A binder to this site on the ester cyclase from Hyphomonas sp. faced a mixed chemical problem. Aliphatic and aromatic side chains lay among acidic and basic ones, so nonpolar surface had to be covered without leaving nearby charges deprived of both water and a partner. The starting design was an 84-residue minibinder, and each mutant was compared with the incumbent, the best design up to that point. All structures and outcomes were computed predictions, and none came from an assay.

Target sequence: FAHPRYEMHGGGQVFDGEAAVRRYFELSRTPFPDQDNEIISIAVDEATDKLLVEFWLTGTHTGPLQVGKTMIEPTGRRFKVRMAATFEFAPGSDRIICERPYYDQGAVLRALDLV

Starting binder sequence: MLSPFRKMIARLFREFDDFDQYLRKRGRRPTKEDFIEFLRELSDEFDSDAVSDAAKDVIKFLEESGNNWSSLEVAFLLPIKLPR

This is the structural model for those sequences.
């Protein structure tokens, strides 16, 4: 297994391969075209061969936001929420093979006053 | 125990963080042009054909994308492009 994956937590979507990961990064900006990540900390866990990153996810709700079957029109509101992600190395390989983001959509919706 | 390659990847993420923090302390975010310049300097610093080739591939991706990527996203793309 030699291609990257992006695995959403909570039984979520898996984006398998560079093209799929790139497409996810592009599509994730539809509701928040100014989406950005500000790194808070980076840690290496040598015991488990992981790179761990905590960061702020920020954006402004200026595009359509799909939540389940509902499309929510832009509110113009900003959000800044804390996230984490882990990056794993493939067994017997030196490549990072998987990013597992710990994204909290509820926190984003609350920051936007949508729930 | 981390291999030299894995230590290099961890260092690359820290280099991107340092670059990002430098610009944020000055009140701005990296542009596509900032990333391109940084990637060229990074490949020279590491003196590695693998890093240089990966940097060239990421530069091409940035030039074609049209999006304003974050440092974390660009840092993740670089290891994807490295040869095995």
């Amino acid at each position: 297994f030699a291609h990257p994956r992006y695995e959403m937590h909570g039984g979520g979507q898996v984006f398998d391969g560079e093209a799929a990961v790139r497409r996810y990064f592009e599509l994730s900006r539809t509701p928040f075209p100014d989406q950005d990540n500000e790194i808070i900390s980076i840690a290496v866990d040598e015991a488990t061969d992981k790179l761990l990153v905590e960061f702020w996810l920020t954006g402004t709700h200026t595009g359509p936001l799909q939540v389940g079957k509902t499309m929510i029109e832009p509110t113009g509101r900003r959000f800044k929420v804390r996230m984490a992600a882990t990056f794993e190395f493939a067994p017997g390989s030196d490549r990072i093979i998987c990013e597992r983001p710990y994204y909290d959509q509820g926190a984003v919706l609350r920051a936007l006053d949508l729930v | 125990m981390l291999s030299p390659f894995r230590k290099m990847i961890a260092r690359l993420f820290r280099e991107f963080d340092d670059f990002d923090q430098y610009l944020r302390k000055r009140g701005r975010r990296p542009t596509k042009e900032d990333f391109i310049e940084f990637l060229r300097e990074l490949s020279d610093e590491f003196d590695s054909d693998a890093v240089s080739d990966a940097a060239k591939d990421v530069i091409k991706f940035l030039e074609e994308s049209g999006n304003n990527w974050s440092s974390l996203e660009v840092a993740f793309l670089l290891p994807i492009k490295l040869p095995r």

The first mutant, N67K with S70T, was predicted to weaken the interaction greatly. Binder N67 had rested against target R29, and binder S70 had hydrogen-bonded to target N37. The mutant could not be placed reliably, so its contacts were unknown. Threonine retained a hydroxyl but added a methyl that may have crowded the loop, while lysine may have been repelled by the target arginine.

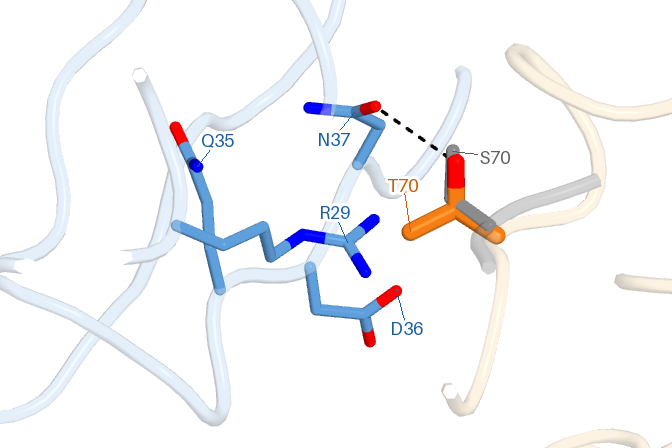
Binder S70T is shown near target R29, D36 and N37, with the old side chain gray, the new one orange and target residues blue. Here and below, any dashes link polar atoms that lie close in one sampled model; the discussion ignores those that don't recur across predictions.

The model suggested that E73V with K81Y left affinity far lower than before. Binder E73 had formed a salt bridge with target R29, as had binder K81 with target E18. No dependable complex emerged. Loss of charge pairing along helix 4 was a plausible cause, although the substitutions could not be judged separately.

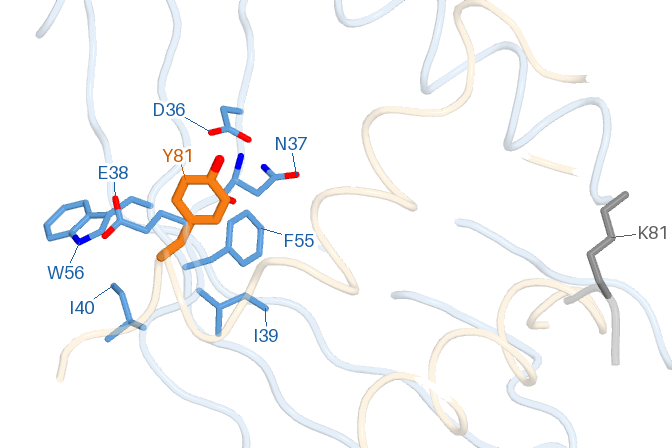
Binder K81Y is overlaid on the earlier pose, with target D36, N37, E38 and F55 drawn.

In the F76Q mutant, predicted recognition of the target was about the same. Glutamine still lay against target F25 and F87, but gave up the phenylalanine's contacts with target V21 and E99. Elsewhere, binder I9 left target I96, and binder R29 approached the like charge of target R29. An aromatic ring appeared dispensable at position 76, but the starting design remained the incumbent.

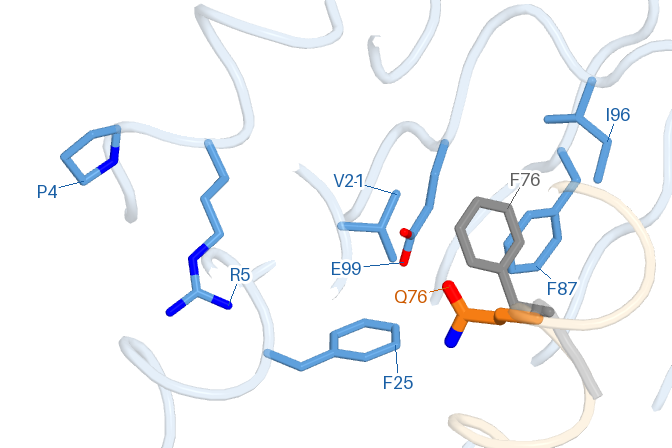
Binder F76Q is shown among target V21, F25, F87 and E99.

Together, R29W, N67H, F76L and K81R were predicted to weaken the interaction. Binder W29 touched target D36 but lacked the former salt bridge, and binder H67 stayed against target R29. Leucine kept only target F25 and F87, much as the tolerated glutamine had. Binder R81 preserved the pairing with target E18 but came near the positive target R22, while binder S3 and R6 lost hydrogen bonds. Poorer electrostatics may therefore have mattered more than the missing ring.

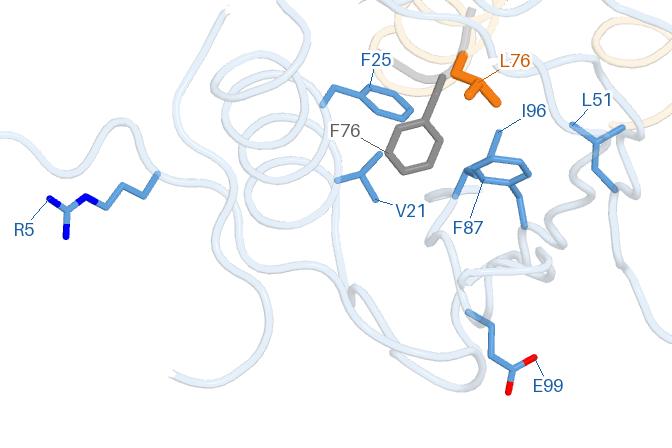
Binder F76L is shown with target V21, F25, F87 and E99.

Modelling suggested that Q21F with R24T left affinity much lower. Binder Q21 had hydrogen-bonded to the backbone of target I39, while binder R24 had paired with target D36 and E38 and bonded to the backbone of target N37. The mutant had no trustworthy placement. Presumably, neither a nonpolar ring nor a short threonine could sustain this polar network.

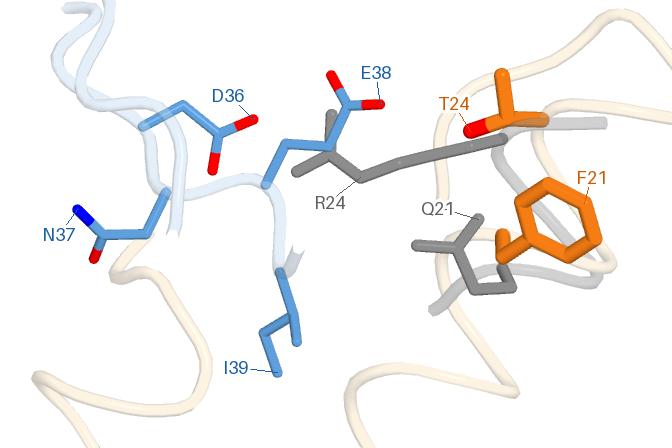
Binder Q21F and R24T are superimposed on the earlier pose beside target D36, N37, E38 and I39.

In the mutant carrying E73K and R84M, computed recognition was far poorer. Binder E73 had complemented target R29, and binder R84 had leaned on target R95. The new contacts were unresolved, but a lysine facing the target arginine would have turned attraction into repulsion. A contribution from methionine could not be excluded.

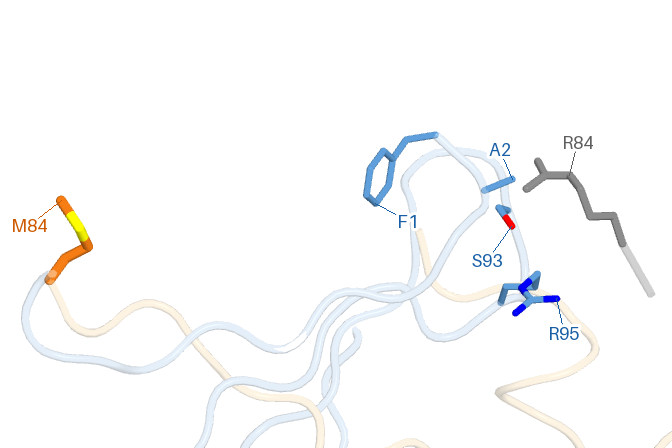
Binder R84M is overlaid on the earlier pose near target F1, A2, S93 and R95.

On its own, E73R was predicted to weaken the interaction severely. It removed the carboxylate that had paired with target R29, and no credible binding geometry was found. A change at this position was thus sufficient for a large loss, most likely because the target arginine needed an acidic partner.

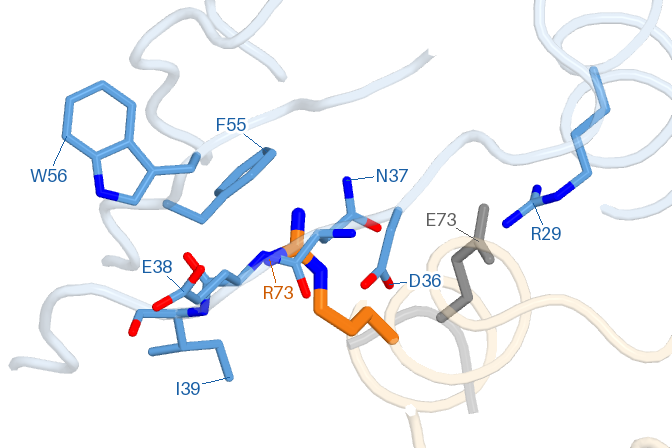
Binder E73R is laid onto the earlier pose, with target R29, D36, N37 and F55 drawn.

The model put affinity far lower after R24I, N68D, I80W and K81Y. The binder lost the charges that had engaged target D36 and E38 from position 24 and target E18 from position 81. Binder I80 had fitted against target P4 and E18, where tryptophan may have been too bulky, whereas binder N68 had only grazed target R29. With the complex uncertain, these effects could not be separated.

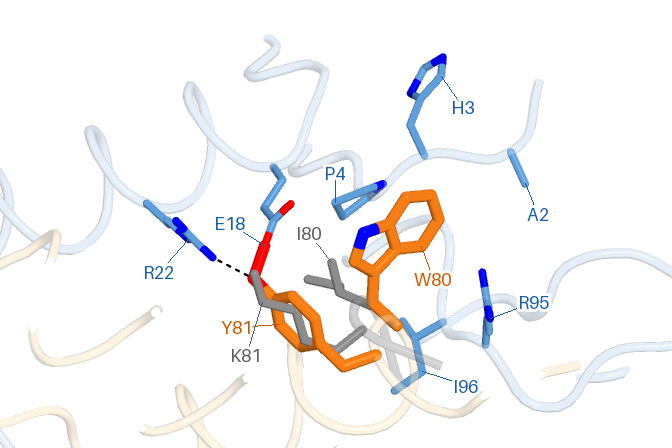
Binder I80W and K81Y are shown with target P4, E18, R22 and R95.

In the S70Q mutant, predicted recognition was much poorer. Serine had sat against target N37 and hydrogen-bonded to it. Glutamine could also form hydrogen bonds in principle, yet gave no reliable complex, suggesting that this loop position required small size and that polarity alone was insufficient.

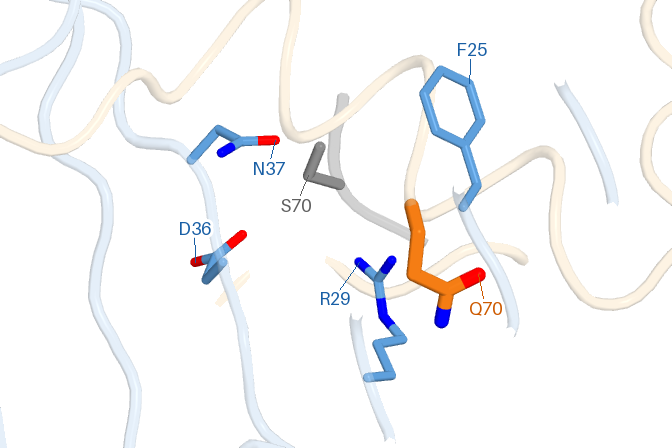
Binder S70Q is superimposed on the earlier pose near target F25, R29, D36 and N37.

R14A was expected from the calculation to weaken the interaction greatly. Binder R14, in helix 1, had only brushed target I42 and V44, yet the alanine mutant could not be positioned with confidence. The contacts did not explain this result.

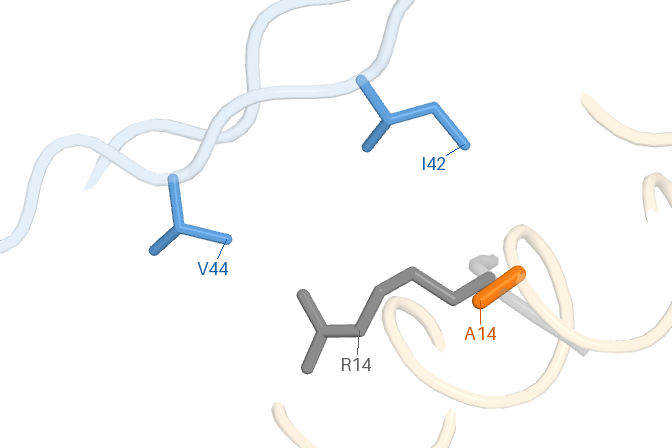
Binder R14A is overlaid on the earlier pose beside target I42 and V44.

The model suggested that R6Q left affinity higher than before. In helix 1, arginine had formed salt bridges with target D49 and D94 and bonded to the backbone of target A90 and S93. Glutamine instead hydrogen-bonded to target D49 and the backbone of target E46. Binder M1, F5 and F13 gained contacts with target E46, F89 and I42, respectively, while others with target D94 and I96 lapsed. The shorter, neutral side chain may have let the helix settle more favorably. This mutant became the incumbent.

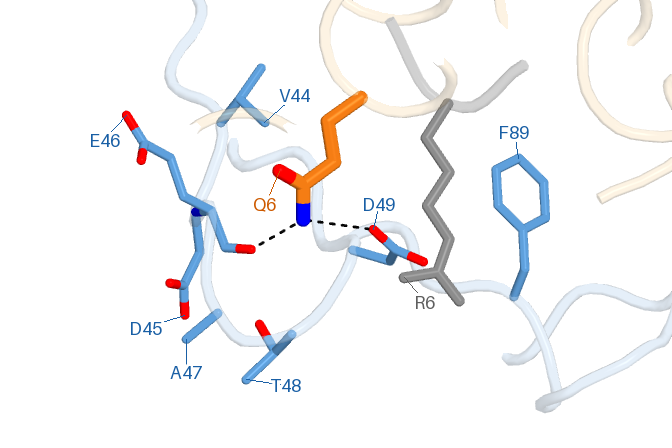
Binder R6Q is shown with target V44, E46, D49 and F89.

With F61Y, N67I, F76Q and P79A added, predicted recognition was better. Binder Y61, in helix 3, kept the contact with target R22 and added a hydrogen bond to target E26. Binder I67 covered target E26 as well as R29. Binder Q76 met target F25 and F87, as the incumbent's phenylalanine had, and position 79 remained peripheral. Fuller engagement of the target helix was a plausible explanation, though no single substitution could be credited. All four were carried forward.

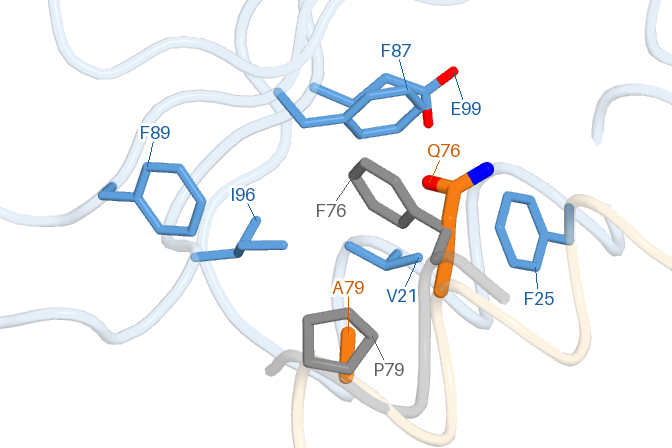
Binder F76Q and P79A are shown among target F25, F87, F89 and I96.

The combination of Q6F, W69Y, E73Y and R84S was predicted to weaken the interaction sharply. Binder F6 traded a hydrogen bond to target D49 for broad contact with target V44, D49, K50, L51 and F89. Both new tyrosines lay against target R29, without the former contacts to target F25 or the salt bridge from binder E73. Binder S84 lost the arginine's contact with target S93. The added nonpolar packing apparently failed to offset these losses.

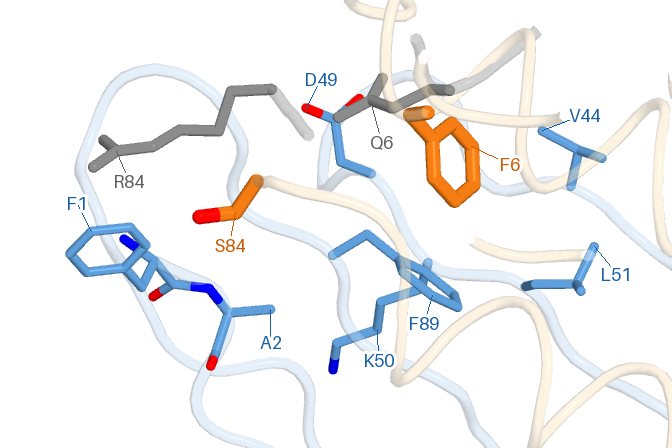
Binder Q6F and R84S are shown with target F1, A2, V44, D49 and F89.

According to the model, K7R with P83S left affinity higher. Neither residue at binder position 7 touched the target consistently. Binder S83, unlike the proline, lay against target R95 and hydrogen-bonded to the backbone of target I96. Binder Q76 also gained a hydrogen bond to target E99 and binder F13 reached target F87, although binder Q6 lost its bond to target D49. Serine may have anchored the end of helix 4, but it was not tested alone. The pair entered the incumbent.

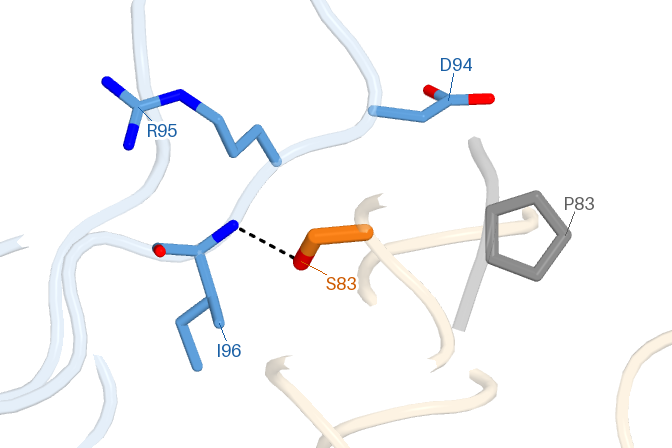
Binder P83S is shown beside target D94, R95 and I96.

In the mutant bearing I9M, R24V, Y61N and I67Y, computed recognition was far poorer. Binder M9 added target I96 to its contact with target F89, and binder Y67 stayed on target E26 and R29. However, binder V24 scarcely reached target E38 and abandoned the arginine's salt bridges and backbone bond, while binder N61 lost the hydrogen bond to target E26. These polar losses were the likeliest cause.

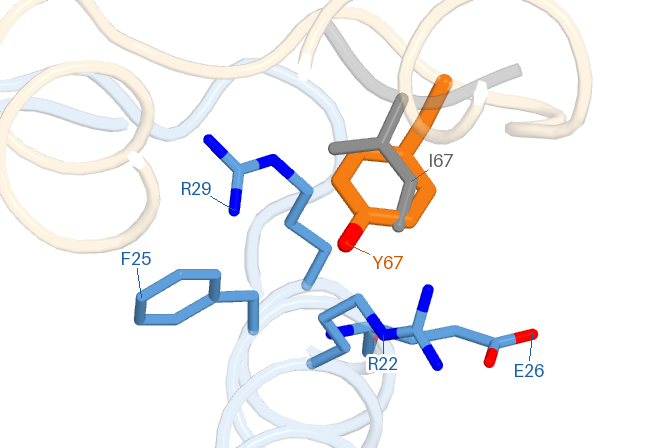
Binder I67Y is shown against target R22, F25, E26 and R29.

S70H with E73Y was predicted to weaken the interaction greatly. In the incumbent, binder S70 still bonded to target N37, and binder E73 both touched target F25 and paired with target R29. The mutant's arrangement was uncertain, but the result agreed with earlier indications against enlarging the serine or removing the acid.

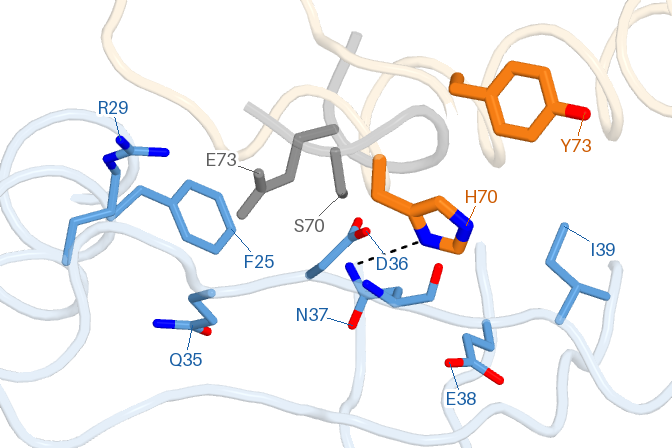
Binder S70H and E73Y are shown with target F25, R29, D36 and N37.

The model suggested that D17M, R29S, L72I and L82K left affinity much lower. Binder D17 had contacted target I39, binder R29 had paired with target D36, and binder L72 had nestled among target N37, I39, V53 and F55. Binder L82 had hardly reached target D94. No convincing complex was obtained, so the lost salt bridge and the altered branching at position 72 remained only candidate explanations.

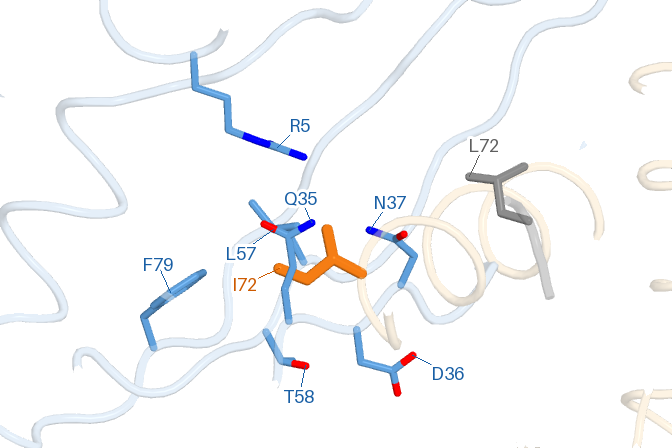
Binder L72I is laid onto the earlier pose, with target Q35, D36, N37 and L57 drawn.

In the Q21N mutant, predicted recognition was poorer. Binder Q21 by then only skimmed target E38 and I39, and asparagine, one methylene shorter, made no persistent contact. Reach may have mattered, although such faint contacts explained the loss only weakly.

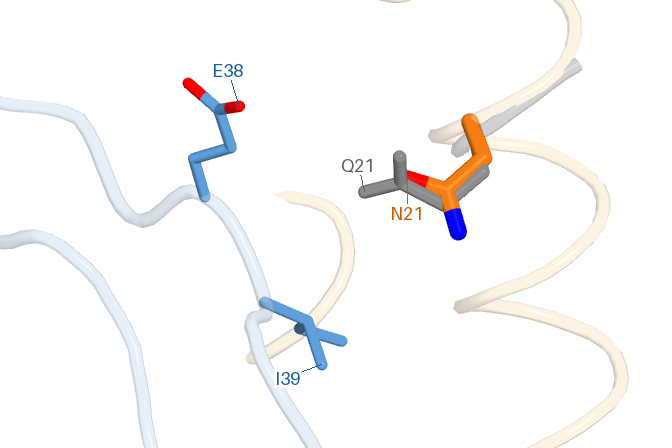
Binder Q21N is shown near target E38 and I39.

The best design overall carried R6Q, K7R, F61Y, N67I, F76Q, P79A and P83S. It was predicted to bind far better than the starting design, and its interface was modelled with confidence.

Final binder sequence: MLSPFQRMIARLFREFDDFDQYLRKRGRRPTKEDFIEFLRELSDEFDSDAVSDAAKDVIKYLEESGINWSSLEVAQLLAIKLSR

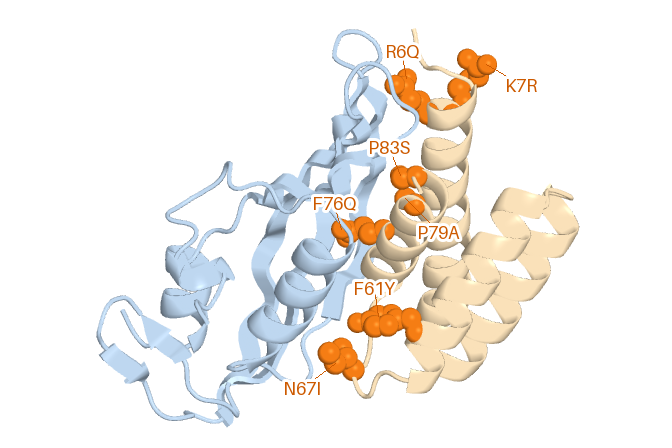
The whole final complex is shown with the target pale blue, the binder pale orange and side chains that differ from the start as orange spheres.

Taken together, the predictions favored nonpolar packing bordered by matched charges and hydrogen bonds. Binder F5, I9, F13 and L72 covered the target strands around L51, V53, F55, F87 and F89, while binder W69, L77 and I80 met the target helix around V21 and F25. None of these binder positions was varied alone, so their roles rested mainly on the modelled structure. The clearest preferences were for an acid at binder position 73, facing target R29, and a small serine at 70, facing target N37. Arginine at 24, opposite target D36 and E38, also appeared important, as did the positive charges at 29 and 81, although these were only ever changed alongside other positions.

The predictions further favored glutamine over arginine at binder position 6 and tolerated glutamine at 76. Tyrosine at 61, isoleucine at 67 and serine at 83 were supported as members of groups. The changes to avoid, on this computed evidence, were removing or reversing the charge at 73, enlarging 70, replacing arginine at 24 with a short neutral residue, and trimming binder R14 or Q21 merely because their contacts looked slight.